Substitutions in a minibinder against profilin

The target was profilin, an actin-binding protein: MSWQGYVDEQLVGTGNITAAVIIGAADGSTWATSKNWTLKGGEGAGIVALYKNPADSFAKGITAGGVKYMAIKADDRSIYGKKGATGIVVVKTTQCIIIGYYDETKQPGNAAVVCEKLGDYLIENGY

The starting design was a 64-residue helical minibinder: QSREMTKLARRYIRELFAEFGNPKAEEEFKPFLEDETKDIETEEELKAKIAEFREILKDYLKHQ

The predicted pose of the binder on its target:
Amino acid sequence: MSWQGYVDEQLVGTGNITAAVIIGAADGSTWATSKNWTLKGGEGAGIVALYKNPADSFAKGITAGGVKYMAIKADDRSIYGKKGATGIVVVKTTQCIIIGYYDETKQPGNAAVVCEKLGDYLIENGY
Amino acid sequence: QSREMTKLARRYIRELFAEFGNPKAEEEFKPFLEDETKDIETEEELKAKIAEFREILKDYLKHQ
Repeated sequence: MSWQGYVDEQLVGTGNITAAVIIGAADGSTWATSKNWTLKGGEGAGIVALYKNPADSFAKGITAGGVKYMAIKADDRSIYGKKGATGIVVVKTTQCIIIGYYDETKQPGNAAVVCEKLGDYLIENGY
Repeated sequence: QSREMTKLARRYIRELFAEFGNPKAEEEFKPFLEDETKDIETEEELKAKIAEFREILKDYLKHQ
């Protein structure tokens, strides 16, 4: 399955994610993005930088799509952010970072499960 | 932001974390909340922002 296939089918196509991006873990470059949402310049690199000390996320927030989210979880693998009823799920694998945006029509826990499952699959396959 | 609004925002942030009895969370989140409230011009806007943070913190602290 292509990187765009993961975004379109395994993330957005589940009905649990409104929009998604996969970026490279080394530099934050976009590997695939859903058509209705994209990272603004520098945000990918900013997300990569958070993983140097994930706990900094609580003080700094996570900025994606021009929105700054309040961190509610931050460890070496997963960073979750909220803004009102919307949020993001950020999951780091060996080679990439999954970023799932969910709007107010989605369940945050279901969005997290979808992103974490893809993260598990990618790690198992060496990504 | 006026000096008075800055003092009010800091007081509301302190009182918010006092509701939860969690000084560690207050220390951790203080820079974020101060940044999110720094451009607020009215007490009404500030109260609404604090209410939003309260709801997010409820969920966060429930799952610690």

The binder's second and third helices lay across a hydrophobic patch formed by profilin's helical F58 and A59 and its strand residues M70 and I72. The target lysines K68, K82 and K83 bordered this patch. Every structure and binding effect below came from a prediction model, so each is a plausible estimate and none is a measurement. Each variant was made from, and compared with, the best design up to that point, called the parent sequence.

1. E28W and Y60H changed two binder residues that touched target F58, with Y60 also reaching target I72. The modelled interaction got weaker, and the substitutions were dropped. No reliable complex emerged. Tryptophan may have crowded the site, or histidine may have covered it less well than tyrosine.

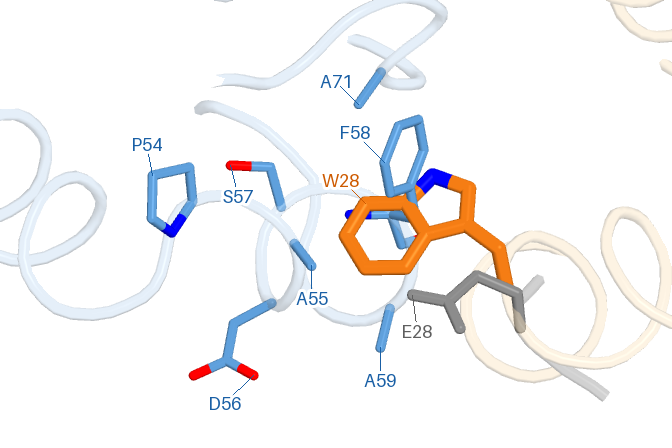
E28W is overlaid on the parent pose near target F58 and A59, with the old side chain gray, the new one orange and target residues blue. Here and below, any dashes link polar atoms that lie close in one sampled model; the description keeps to bonds found in a majority of the models.

2. F29H replaced a binder phenylalanine lying against target F58 and M70. Predicted affinity was much higher, and this became the parent sequence. Histidine kept both contacts and added a hydrogen bond to the backbone of target A71, while binder E28 formed a backbone hydrogen bond with target A59. A smaller, polar ring probably fitted better, outweighing lost contacts at binder E52 and Y60.

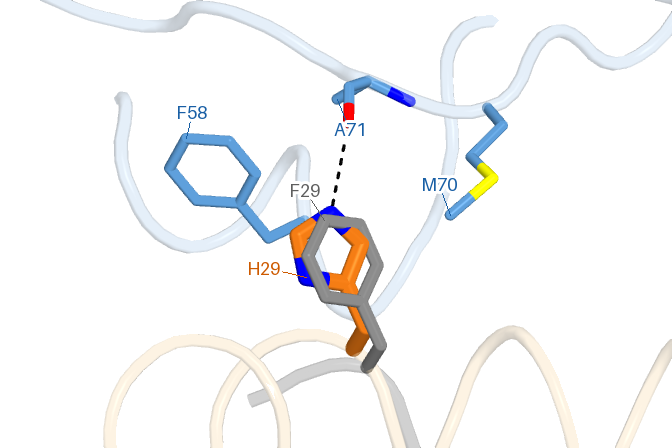
F29H is shown with target F58, M70 and A71.

3. H29N, F32V and K49V came together. H29 had touched target F58, M70 and A71, F32 had nestled among target A59, G61 and K68 through M70, and K49 had sat near the like-charged target K83. The variant scored far below the parent sequence and was discarded. The model could not place it with confidence. Losing two central rings plausibly cost too much packing, though no substitution was tested alone.

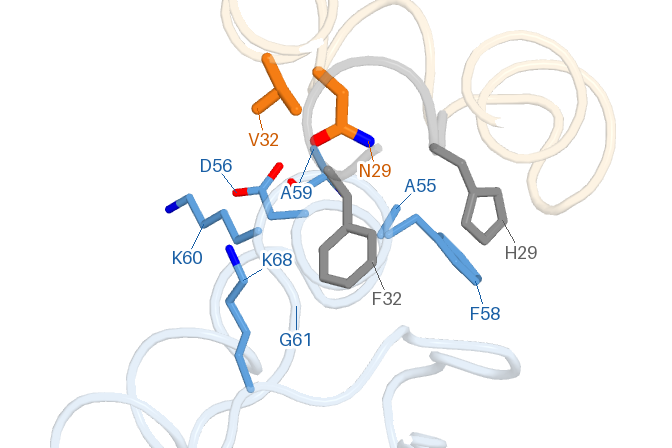
F32V and H29N are overlaid on the parent pose near target F58, A59, G61 and K68.

4. H29L replaced the histidine beside target F58, M70 and A71, and H63F changed a helix 3 residue with no lasting target contact. The pair was computed to be favorable and was carried forward. L29 still touched target F58 and M70 but could not make the side-chain hydrogen bond. F63 reached target I72, K73 and Y80, and this added coverage may explain the gain, although leucine could also have contributed.

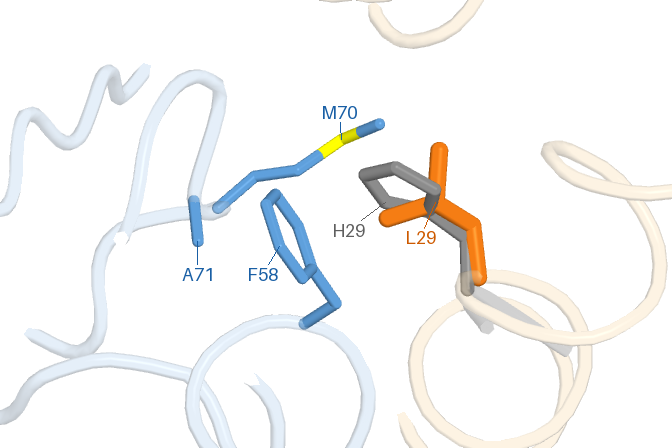
H29L is shown with target F58, M70 and A71.

5. R14K altered a helix 1 residue that made no regular contact with profilin. Predicted affinity was essentially unchanged, so the parent sequence stayed. Lysine made no contact either, as suits a charge-preserving swap away from the interface.

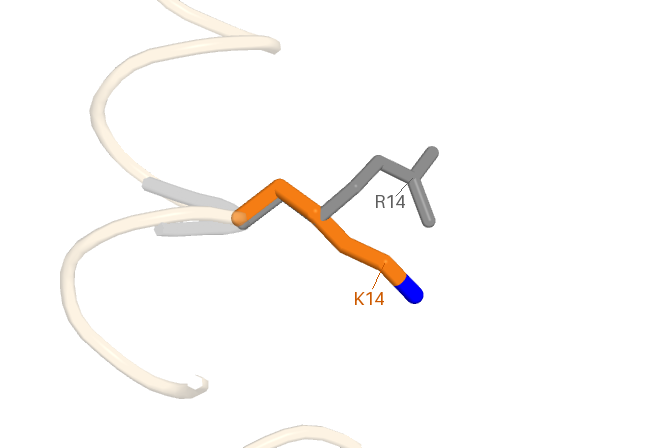
R14K is shown with no target residue close enough to draw.

6. D35G and E36V replaced the two helix 2 acids that formed salt bridges with target K68. The pair was expected to reduce affinity sharply and was not kept. There was no dependable pose to inspect. Neither new residue could pair with the lysine, and both glycine and valine tend to destabilize helices, so either effect could have been responsible.

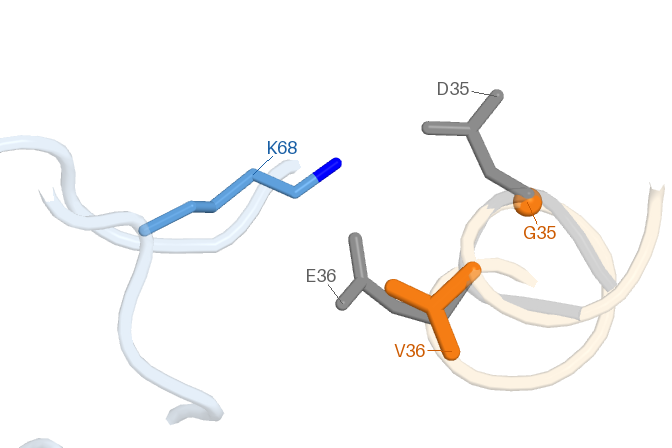
D35G and E36V are overlaid on the parent pose beside target K68.

7. A9S and A25M changed binder residues without persistent target contacts, while E28Q changed one resting on target F58. The modelled interaction got stronger, making this the new parent sequence. Q28 stayed on that ring, S9 and M25 made no steady contacts, and binder F53 and L57 now touched target M70. Removing a charge beside a hydrophobic patch may have helped, as may a subtle repacking of the helices.

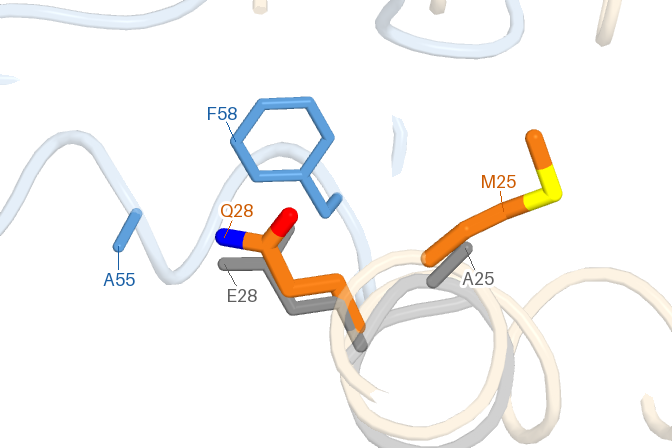
E28Q and A25M are shown with target A55 and F58.

8. Q28L, I56N and F63N were combined. Q28 had touched target F58, I56 had covered target M70 and K82, and F63 had met target I72, K73 and Y80. Predicted affinity was lower, and the set was abandoned. L28 held its contact, but N56 kept only target M70 and N63 only target K73. The short, polar asparagines probably left too much of the strand surface uncovered.

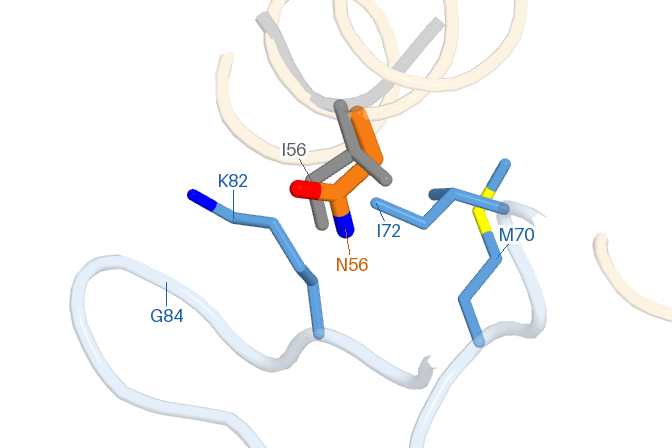
I56N is shown with target M70, I72, K82 and G84.

9. D59E lengthened a binder acid that touched target I72 and formed a salt bridge with target K82. The variant scored level with the parent sequence, which was retained. E59 kept the first contact but lost the salt bridge, suggesting that this charge pair contributed little.

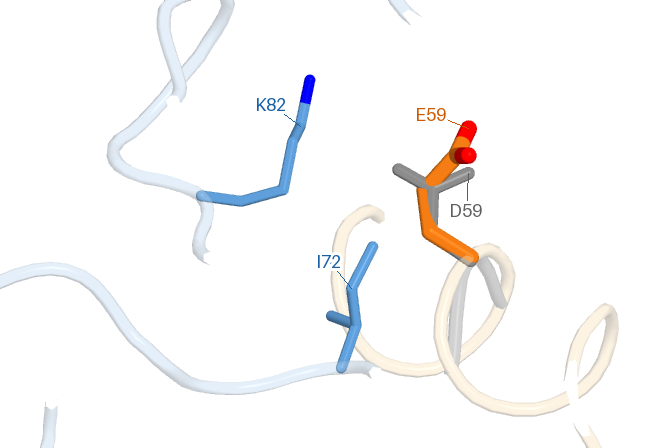
D59E is shown with target I72 and K82.

10. F63L replaced the binder ring lying against target I72, K73 and Y80. The change was computed to be about neutral and was not adopted. Leucine still reached target I72 and Y80, so a nonaromatic hydrophobic side chain seemed sufficient here.

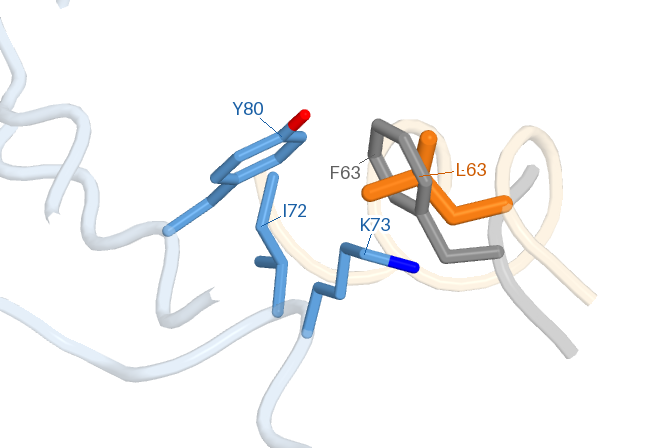
F63L is shown with target I72, K73 and Y80.

11. Y60L replaced the binder tyrosine spanning target F58 and I72. The modelled interaction got much weaker, and tyrosine was retained. Leucine touched only target I72, and binder F32, F53 and D59 each lost a contact too. Tyrosine's long, flat side chain probably helped seat both helices. Its contact with target F58 was unlikely to be the whole reason, since variant 2 had improved while losing it.

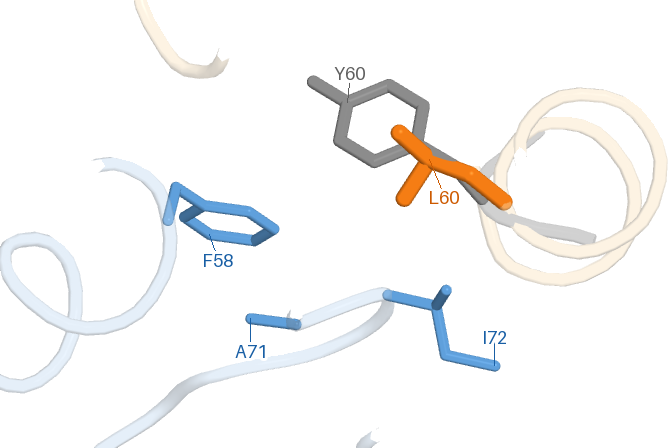
Y60L is shown with target F58, A71 and I72.

12. Y60R, F63L and Q64E altered the binder's C-terminal end. Y60 had touched target F58 and I72, F63 had touched target I72, K73 and Y80, and Q64 had only grazed target I72. Predicted affinity was far lower, leaving the parent sequence in place. R60 kept both contacts, L63 kept only target I72, and E64 made no stable contact. Since F63L alone had been neutral, the likeliest cause was arginine's charge on a hydrophobic patch, though Q64E could not be excluded.

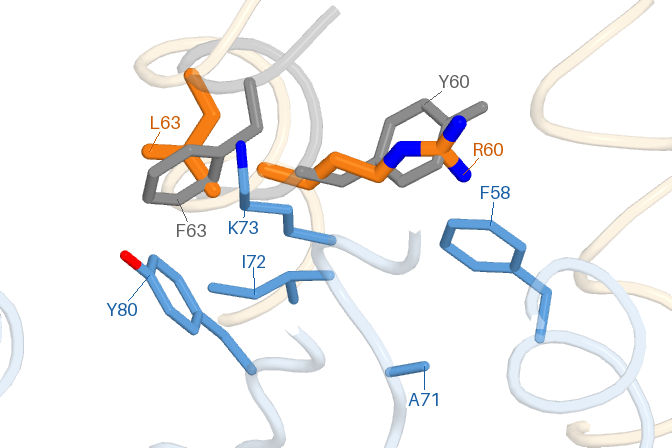
Y60R and F63L are shown with target F58, I72, K73 and Y80.

13. E36N, E52M and I56Q came next. E36 had paired with target K68, E52 had hydrogen-bonded to the backbone of target G84, and I56 had rested on target M70 and K82. The modelled interaction stayed about as strong, and the set was not kept. N36 lost the salt bridge, M52 lay against target K83 and G84, and Q56 kept isoleucine's contacts while reaching K83 and taking over the hydrogen bond to G84. Gains and losses may have cancelled, with glutamine's length preserving packing that asparagine had lost in variant 8.

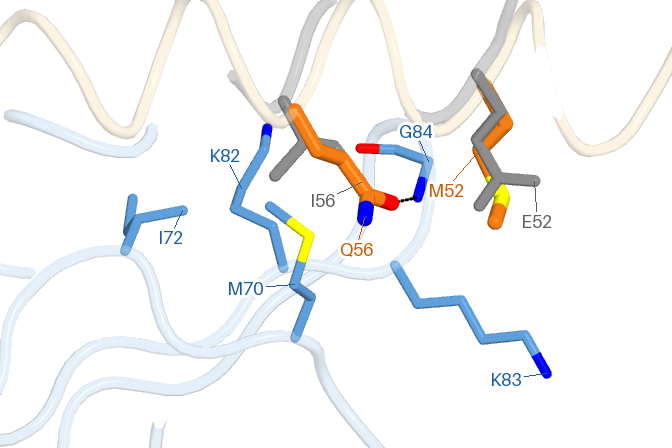
I56Q and E52M are shown with target M70, K82, K83 and G84.

14. E52D, L57I and Y60L changed helix 3 residues that had contacted, respectively, target G84, target M70, and target F58 and I72. The combination was computed to be strongly unfavorable and was set aside. D52 no longer reached profilin, I57 stayed on target M70, and L60 again lost target F58. Y60L alone could plausibly account for the drop, which two new backbone hydrogen bonds to target A59 did not offset.

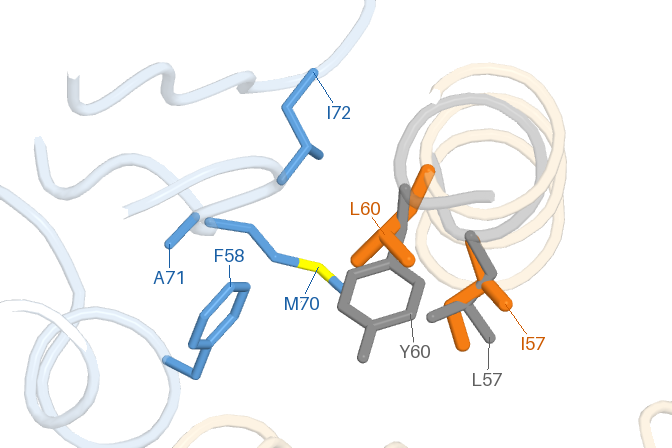
Y60L and L57I are shown with target F58, M70 and I72.

15. F63I again changed the binder residue facing target I72, K73 and Y80. Little change in affinity was predicted, and the parent sequence stood. Isoleucine kept all three contacts, and binder Q64 gained a hydrogen bond to the backbone of target I72. As with leucine, hydrophobic bulk appeared to be enough.

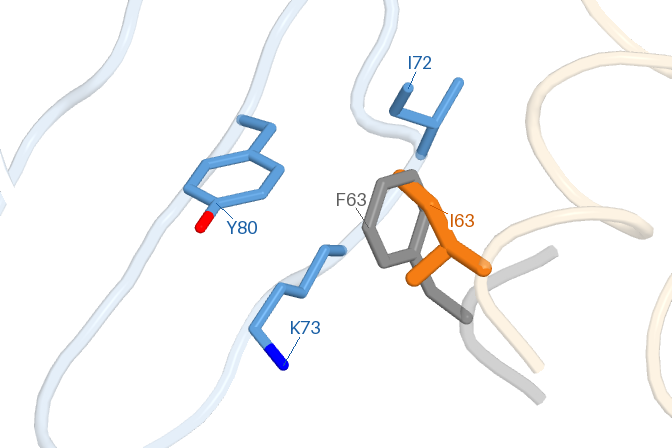
F63I is shown with target I72, K73 and Y80.

16. Q28I, L29A and Q64N replaced binder residues that had touched target F58, packed against target F58 and M70, and brushed target I72, respectively. The variant scored far below the parent sequence and was rejected. I28 kept its contact and N64 hydrogen-bonded to the backbone of target I72, but A29 scarcely reached either partner. A gap left by alanine was the most plausible cause, though it was not isolated.

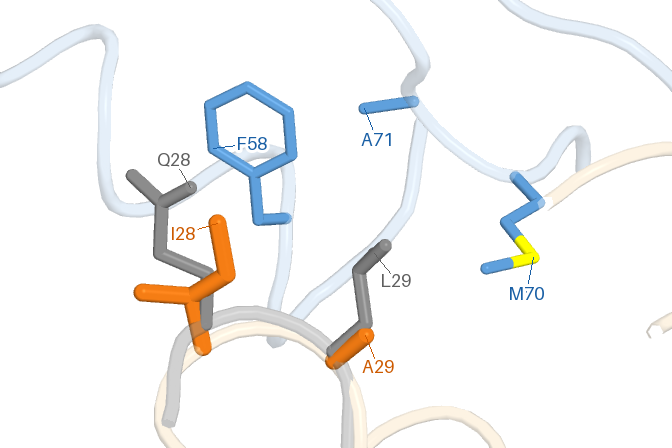
L29A and Q28I are shown with target F58, M70 and A71.

The best design overall was variant 7, which carried A9S, A25M, E28Q, F29L and H63F relative to the start. It had a confidently modelled interface and much higher predicted affinity than the starting design: QSREMTKLSRRYIRELFAEFGNPKMEEQLKPFLEDETKDIETEEELKAKIAEFREILKDYLKFQ

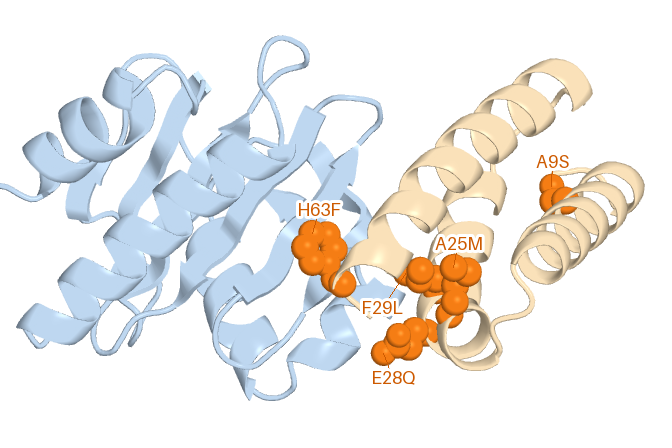
The final complex is shown with profilin pale blue, the binder pale orange and side chains that differ from the start as orange spheres.

Overall, the predictions favored close coverage of profilin's F58, M70 and I72. At binder position 29 they favored a medium-sized side chain, either histidine, which also bonded to the target backbone, or leucine. Tyrosine was preferred at 60, while phenylalanine, leucine and isoleucine served similarly at 63. Binder F32, with its broad contacts, and an isoleucine or glutamine at 56 completed the central packing, though neither position was tested alone. Around the edge, the best design had neutral glutamine at 28 and acids facing target K68. The salt bridges from binder positions 36 and 59 each appeared dispensable.

The predictions argued most directly against leucine at binder position 60. With less certainty, because the substitutions came in groups, they also disfavored histidine or arginine there, small side chains at 29 and 32, asparagine at 56 and 63, tryptophan at 28, and replacing both acids at 35 and 36 with poor helix formers.